The target is a putative bacterial nucleotidyltransferase.

Target sequence: MHGSSWNSVRVTFPSLSLEEVVQRIRDSLPRLAQQLPLQRVVLFGSYARGRFTARSDIDLLVVYHAPPVADAFQRVRRAIPLRALEPHVYSVSEAQAVAAVLERMTRDGIVLFDS

Starting nanobody, numbered sequentially along its chain: EVQLLESGGGEVQPGGSLRLSCAASGFTFRNAQMSWYRQAPGKQREWVSTILLSGSTYYAESVKGRFTISRDNAKNTLYLQMSSLRAEDTAVYYCAALVISYDSGGYIVGGLRFYWGQGTLVTVKP

This is the structural model for those sequences.
């Protein structure tokens, strides 16, 4: 077989659309709620702005009630099986301590859960 | 129709105890994350405690060591045992349910749904 050109073809995975990312996170929220007492979940960053590429991280704010839980980050990773997921995980007290930063980061975000 | 009906509120002396109950119906209780919240007069509603499906429990710092959340899945009932009560515990206490929906095949469908009860008043006398 003759290819028209090059044997250096790069294989890339297709990026998920914003709607697909939102739906996958929503579908995972019941599993996450089984692991942490959720307060707030917000998709932000390039995905929420519609300015993402195949290499973009999926930035997700997760705030939970309770004192800091040592493995909270790992619980979020296990509950939301998205390869590009970049969780930003805070207890309520941690979130309050950096509230101005979090407000700026998530200003244009998509709220997926708020108790 | 989802219903959450709190009971067990009343007046108590400082240092006293009360047990709150929340009777739940209209959803599969064992599949819900259950919580207590409270609202003191003139204040915002605040989180008190949560019990996960696993039985793991979480408490606000202000109540840790004095309050115990528990659930009875056979009776579809959530409890809050309150002891060493203080004047600052005076509030309306609300049961809350974070409900997970399943289809007939047992797969999780839809998003989370959050429901509140109507509340029960706890008054700790000065």
């Amino acid at each position: 077989m003759h290819g028209s050109s090059w044997n250096s073809v790069r294989v890339t995975f297709p990026s998920l659309s914003l709607e697909e990312v939102v739906q996958r996170i929503r579908d995972s929220l019941p599993r996450l709620a089984q692991q942490l007492p959720l307060q707030r979940v917000v998709l932000f960053g390039s995905y929420a702005r519609g300015r993402f590429t195949a290499r973009s991280d999926i930035d997700l704010l997760v705030v939970y009630h309770a004192p800091p839980v040592a493995d909270a980050f790992q619980r979020v990773r296990r509950a939301i099986p998205l390869r590009a997921l970049e969780p930003h995980v805070y207890s309520v007290s941690e979130a309050q301590a950096v509230a101005a930063v979090l407000e700026r980061m998530t200003r244009d975000g998509i709220v997926l859960f708020d108790s | 129709e989802v219903q959450l009906l709190e009971s067990g509120g009343g007046e108590v002396q400082p240092g006293g105890s009360l047990r709150l109950s929340c009777a739940a119906s209209g959803f599969t209780f064992r599949n819900a994350q259950m919580s207590w919240y409270r609202q003191a007069p003139g204040k915002q509603r605040e989180w008190v405690s949560t019990i996960l499906l696993s039985g793991s429990t979480y408490y606000a710092e202000s109540v840790k060591g004095r309050f115990t959340i528990s659930r009875d899945n056979a009776k579809n009932t959530l409890y809050l045992q309150m002891s060493s009560l203080r004047a600052e515990d005076t509030a309306v206490y609300y049961c809350a349910a974070l409900v997970i929906s399943y289809d007939s095949g047992g797969y999780i469908v839809g998003g989370l749904r959050f429901y509140w009860g109507q509340g029960t008043l706890v008054t700790v006398k000065p």

All structures and binding changes here come from computer prediction rather than experiment.

## Trial 1: T50→M/L53→H

The starting design is the first parent, the best design so far. In its CDR2, T50 rests on target P37 and L53 on target Q34. If the binder is given T50→M/L53→H, it will likely bind the target worse. No reliable bound pose emerges. Methionine may be too long for the space beside P37, though the histidine could also be responsible.

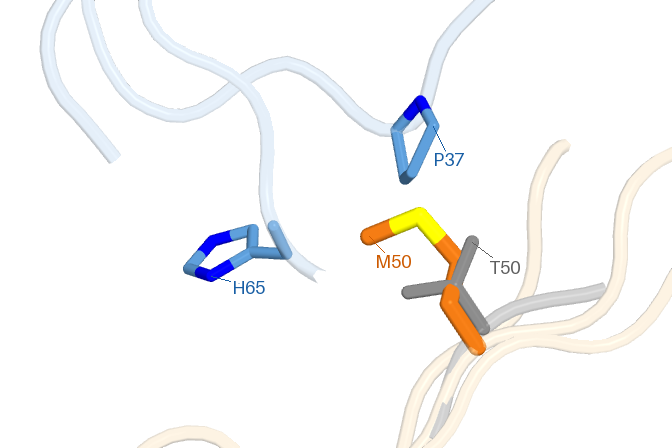
T50→M near target P37 and H65, with the old side chain gray, the new one orange and target residues blue. Dashes in these pictures mark polar contacts in a single prediction; the description keeps to bonds found in a majority of the models.

## Trial 2: Y58→F/L112→T

Y58 in CDR2 lies against target P37 and A66 and hydrogen-bonds to R75. L112 in CDR3 covers target L29, P30, A33 and F113. Y58→F/L112→T yields a binder predicted to grip the target less firmly than the parent. Its placement is uncertain. Phenylalanine lacks the hydrogen-bonding hydroxyl, and threonine brings polarity to a hydrophobic patch, so either could hurt.

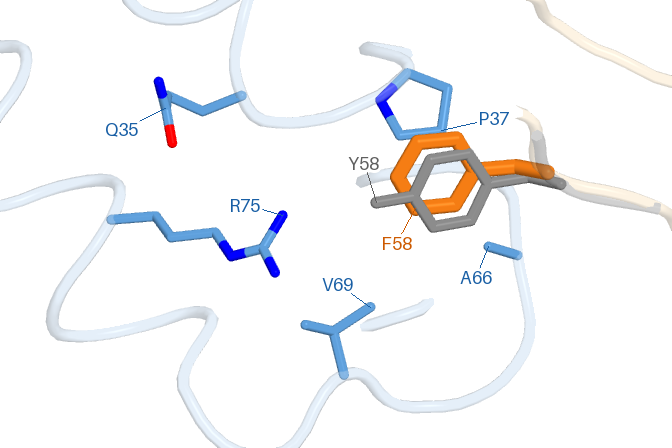
Y58→F with target Q35, P37, A66, V69 and R75.

## Trial 3: Y58→V/L112→M

The same positions change: Y58, the partner of target R75, and L112, on the target's hydrophobic patch. As a variant of the parent, Y58→V/L112→M is predicted to be about equally effective, and it is not adopted.

V58 keeps only target A66, M112 keeps target L29, P30 and F113, and binder I100 loses target Q34. The R75 bond thus appears dispensable, at least with methionine at 112.

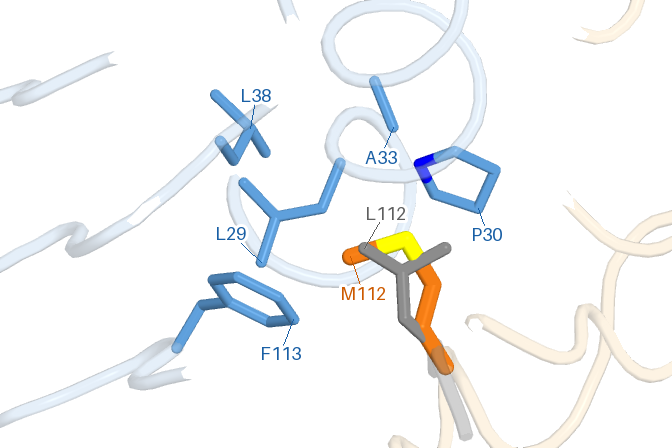
L112→M with target L29, P30, A33, L38 and F113.

## Trial 4: T50→V/L52→Y/I100→Y

In CDR2, T50 meets target P37 and L52 meets target Q35, while I100 in CDR3 touches target P30 and Q34. T50→V/L52→Y/I100→Y is predicted to be unfavorable for binding. The complex is too uncertain to show contacts, but two new aromatic rings may crowd the target helix.

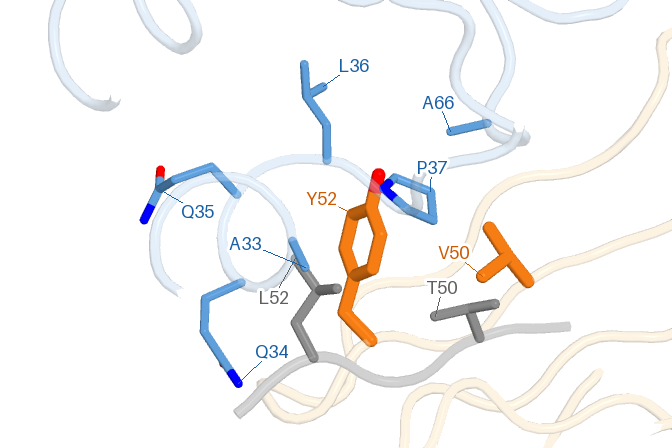
L52→Y and T50→V beside target A33 to P37 and A66.

## Trial 5: Q33→R/R113→L

Binder Q33 in CDR1 grazes target A33, L36, P37 and L38, and binder R113 in CDR3 has no stable contact. Given Q33→R/R113→L, the binder will likely bind the target worse. No convincing complex forms. A long, charged arginine may fit poorly against this largely nonpolar stretch.

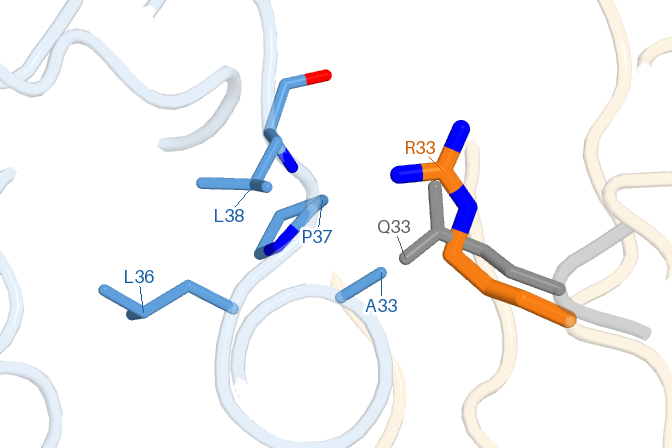
Q33→R with target A33, L36, P37 and L38.

## Trial 6: L52→P/F114→W

L52 sits against target Q35, and F114 in CDR3 against target S115. L52→P/F114→W yields a binder expected to hold the target less firmly than the parent. Its pose is unresolved. Proline could distort the CDR2 backbone, or tryptophan could be too bulky beside the target's C-terminus.

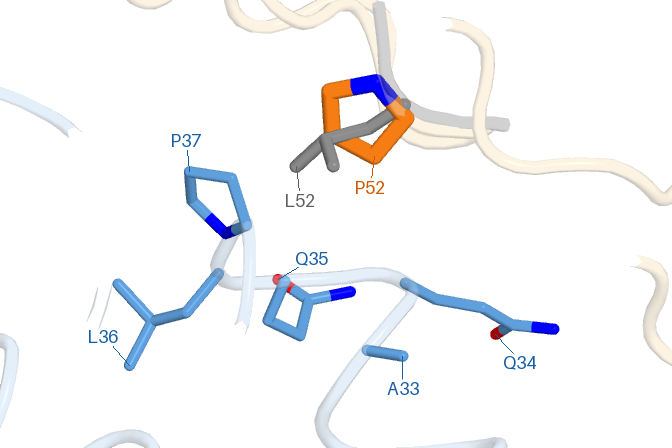
L52→P beside target A33 to P37.

## Trial 7: F29→S/L53→S

F29 in CDR1 has no lasting contact, while L53 leans on target Q34. As a variant of the parent, F29→S/L53→S is predicted to be a stronger binder, and it becomes the new parent.

S29 stays off the interface and S53 only brushes Q34. The new contacts arise at binder Q33, which now hydrogen-bonds to the backbone of target A33, L36 and L38. One or both serines may let the loops settle so that the glutamine amide, both a donor and an acceptor, reaches that backbone.

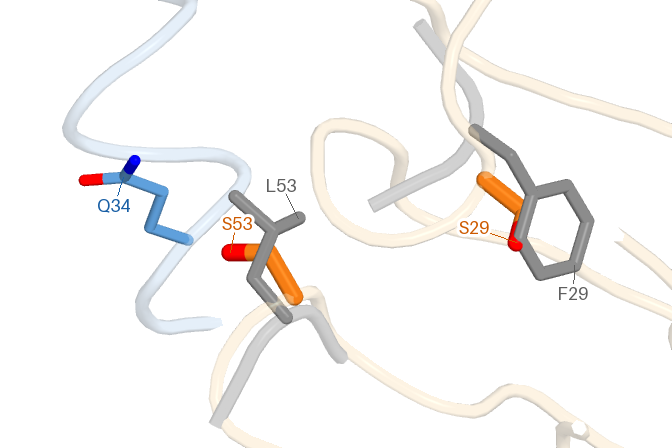
L53→S and F29→S, with target Q34.

## Trial 8: A32→Y/Q33→F

In CDR1, A32 makes no regular contact, while Q33 bonds to the target backbone and rests on target P37. A32→Y/Q33→F is predicted to be highly unfavorable for binding. The binder cannot be placed reliably. Phenylalanine cannot supply the amide's hydrogen bonds, a plausible cause, though the bulk added at 32 may contribute.

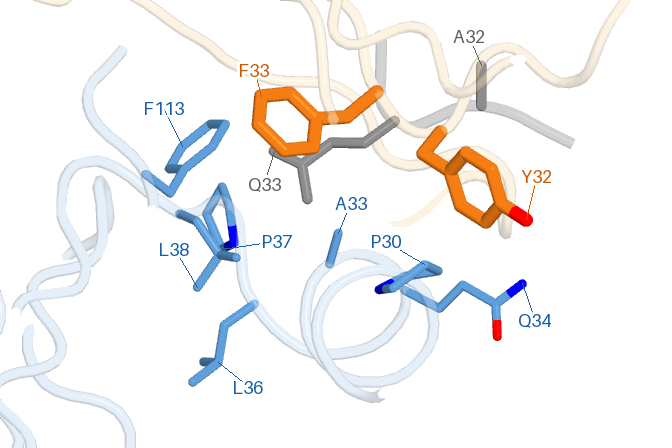
Q33→F and A32→Y with target residues including A33, L36, P37 and L38.

## Trial 9: Y58→T/F114→L

Y58 engages target P37, A66 and R75, and F114 touches target S115. If the binder receives Y58→T/F114→L, it will likely bind much worse. No dependable pose results. Threonine probably covers less of the target than the ring does, but similarly sized valine is tolerated in trial 3, so size alone is an incomplete explanation.

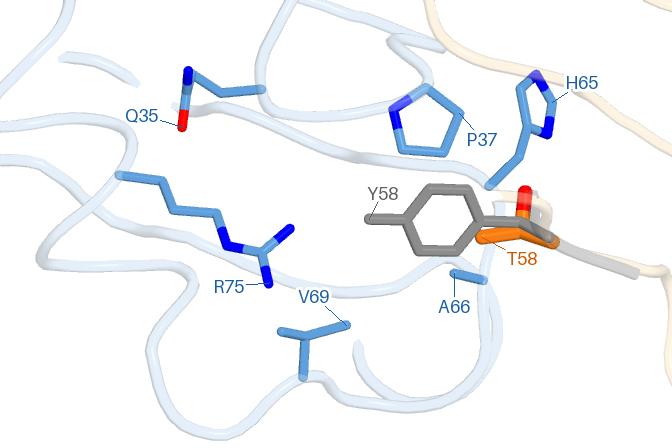
Y58→T with target residues including P37, A66 and R75.

## Trial 10: Y59→V/Y102→R/F114→L

Y59 in CDR2 skims target P67. In CDR3, Y102 hydrogen-bonds to target Q34 and F114 meets target S115. Y59→V/Y102→R/F114→L yields a binder predicted to grip far more firmly, and all three replacements carry forward.

V59 and L114 keep their predecessors' contacts, while R102 has no stable partner. Binder G111 gains a backbone-to-backbone hydrogen bond with target R26. Binder L52, I100 and I108 lose packing against target P37, Q34 and P30, respectively. CDR3 may be trading side-chain contacts for a better backbone fit, but no single replacement can be credited.

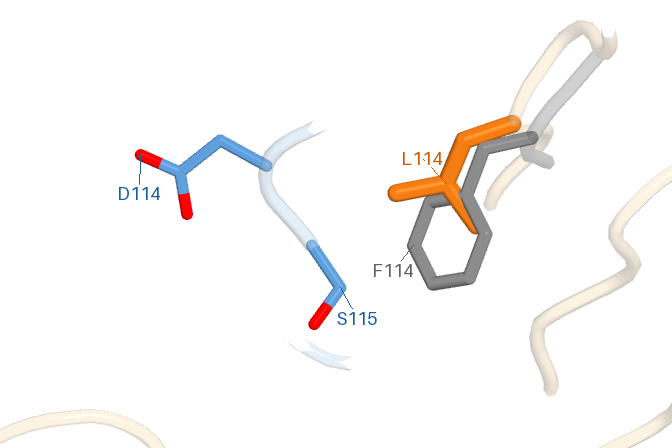
F114→L with target D114 and S115.

## Trial 11: R102→Y/G110→P/G111→S

In CDR3, R102 has no regular partner, G110 lightly touches target R26 and D27, and G111 bonds to the R26 backbone. As a variant of the parent, R102→Y/G110→P/G111→S is predicted to be a much weaker binder.

P110 rests on target P30 and binder I100 regains target Q34, but Y102 does not recover its bond. S111 merely brushes P30, and the R26 bond is gone. The glycines may allow a backbone shape worth more than the added packing.

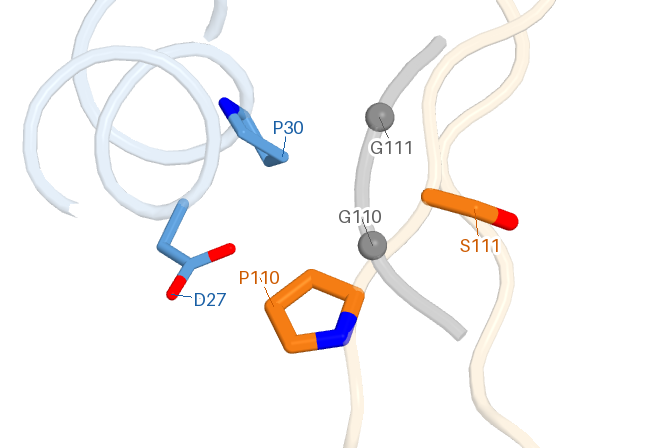
G110→P and G111→S near target D27 and P30, with the old binder laid onto the new pose.

## Trial 12: L52→N/L98→I/V109→R

L52 contacts target Q35 and L36. In CDR3, L98 meets target F113 and V109 grazes target Q23 and D27. L52→N/L98→I/V109→R is expected to be strongly unfavorable for binding. Without a trustworthy pose the cause stays open: polarity at 52, altered branching at 98 and charge at 109 are all candidates.

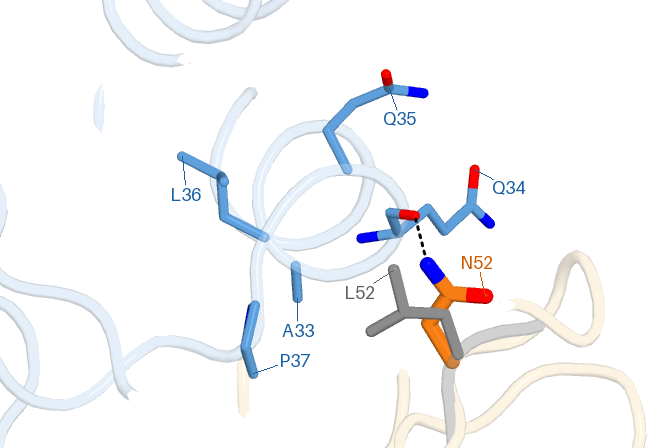
L52→N beside target A33 to P37.

## Trial 13: Y58→W/G110→P

Y58 lies on target P37 and A66 and bonds to R75, while G110 skims target R26 and D27. With Y58→W/G110→P, the binder will likely bind far worse.

W58 keeps the packing and adds target V69, but loses the R75 bond. P110 only brushes target Q23 and R26, and binder L52 loses target L36. Proline at 110 also features in trial 11, which suggests that stiffening this loop is costly, although neither trial isolates it.

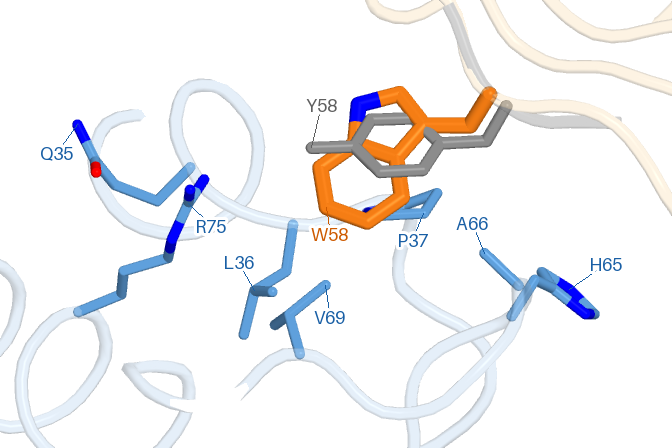
Y58→W with target residues including P37, A66, V69 and R75.

## Trial 14: Q33→Y/L112→V

Binder Q33 bonds to the backbone of target A33, L36 and L38, and L112 rests on target L29 and P30. Q33→Y/L112→V yields a binder predicted to hold the target far less firmly. No clear binding mode appears. As in trial 8, a ring displaces the amide, making position 33 the likelier cause.

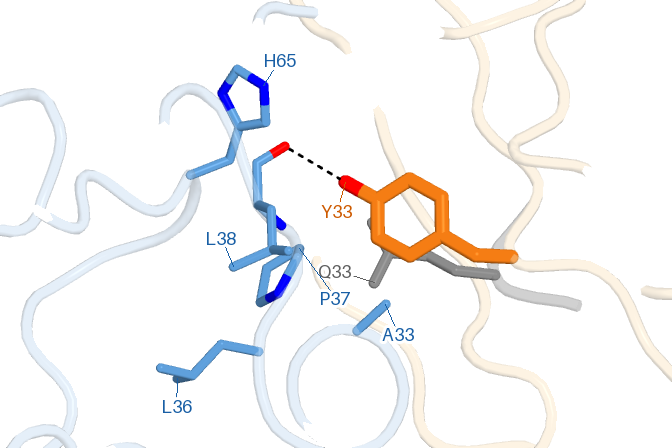
Q33→Y with target A33, L36, P37, L38 and H65.

## Trial 15: I108→R/L112→V

I108 in CDR3 has no persistent contact in the parent, and L112 touches target L29 and P30. The variant I108→R/L112→V is predicted to be a stronger binder and becomes the parent.

R108 remains unpartnered, while V112 keeps both contacts and adds target F113. Binder L98 gains target A33 and L38, and binder L114 gains target F113. The shorter valine may let these hydrophobic groups close together, though arginine could act indirectly. This also points to Q33→Y as the problem in trial 14.

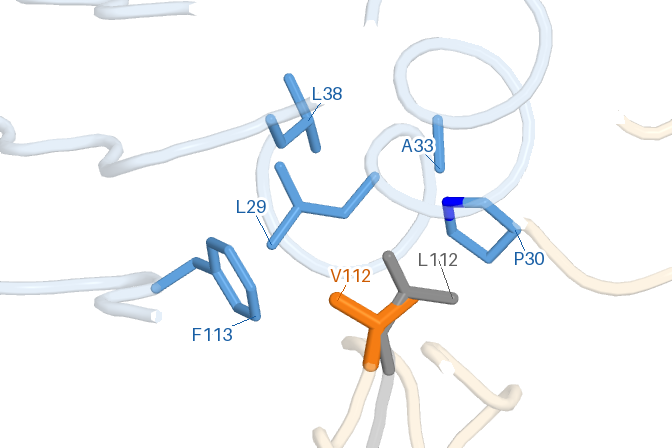
L112→V with target L29, P30, A33, L38 and F113.

## Trial 16: Q33→R/V109→S/L114→M

Binder Q33 holds the target backbone, the V109 backbone hydrogen-bonds to target Q23, and L114 touches target F113 and S115. Q33→R/V109→S/L114→M is predicted to be very unfavorable for binding. The pose is unreliable. Arginine donates hydrogen bonds but cannot accept them through its side chain, so it probably cannot stand in for glutamine. The other replacements may also matter.

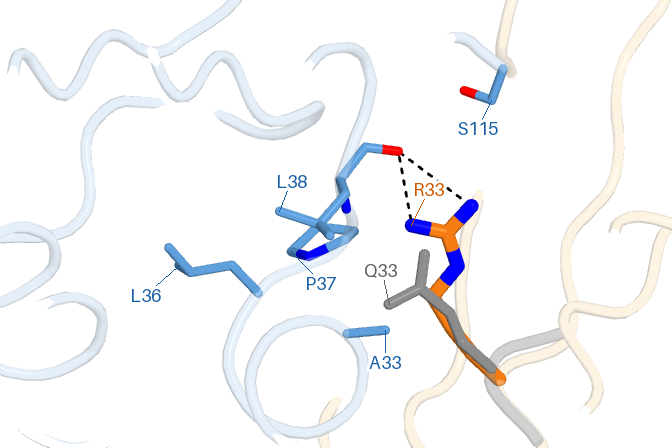
Q33→R with target A33, L36, P37, L38 and S115.

## Trial 17: T50→W/L114→Y

T50 sits against target P37, and L114 against target F113 and S115. If the binder is given T50→W/L114→Y, it will likely bind much worse. It finds no well-defined position on the target. Both replacements add aromatic bulk at existing contacts, so crowding is plausible.

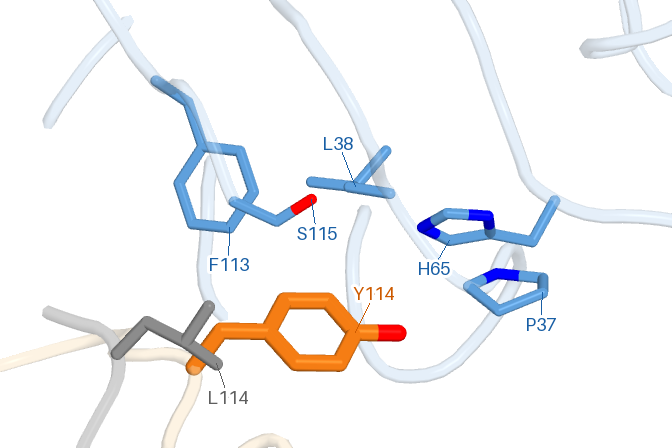
L114→Y with target P37, L38, H65, F113 and S115.

## Trial 18: T50→L/L52→W/G111→L

T50 and L52 together cover target Q35 to P37, and G111 bonds to the backbone of target R26. T50→L/L52→W/G111→L yields a binder expected to grip far less firmly than the parent. No credible complex emerges. Larger side chains may push CDR2 away, and leucine may disfavor the backbone shape that glycine allows.

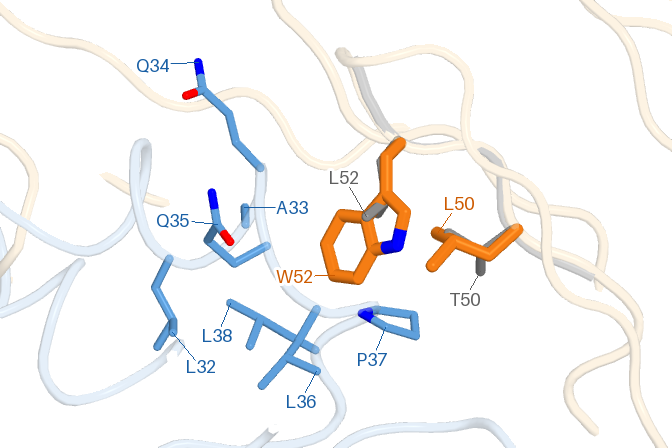
L52→W and T50→L beside target L32 to L38, with the variant laid onto the earlier design's pose.

## The final design

The best design comes from trial 15 and is predicted to bind far better than the start. It carries F29→S/L53→S/Y59→V/Y102→R/I108→R/L112→V/F114→L.

Final sequence: EVQLLESGGGEVQPGGSLRLSCAASGFTSRNAQMSWYRQAPGKQREWVSTILSSGSTYVAESVKGRFTISRDNAKNTLYLQMSSLRAEDTAVYYCAALVISRDSGGYRVGGVRLYWGQGTLVTVKP

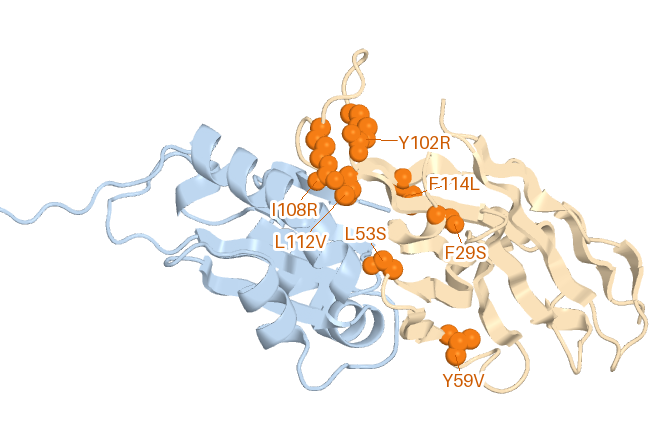
The final complex, with the target pale blue, the binder pale orange and side chains that differ from the start as orange spheres.

## What this target wants

The predictions favor glutamine at binder position 33, bonding to the backbone of target A33, L36 and L38. They also favor a CDR3 backbone that can reach the target helix: V109 bonds to target Q23, and G110 and G111 to target R26.

The target's hydrophobic patch of L29, P30, A33, L38 and F113 is best served by aliphatic side chains, here binder L98, I100, V112 and L114. Binder T50 and L52 cover target Q35 to P37 without much bulk, and Y58 combines packing on target P37 and A66 with a bond to R75. From the framework, Y37 bonds to target H65 and W47 lies against target H65 and A66, though neither is varied.

The predictions disfavor aromatics or arginine at binder position 33, larger residues at 50, aromatics, proline or asparagine at 52, tryptophan or tyrosine at 114, and loss of the glycines at 110 and 111. Every trial combines replacements, so these preferences are inferences from patterns across the variants.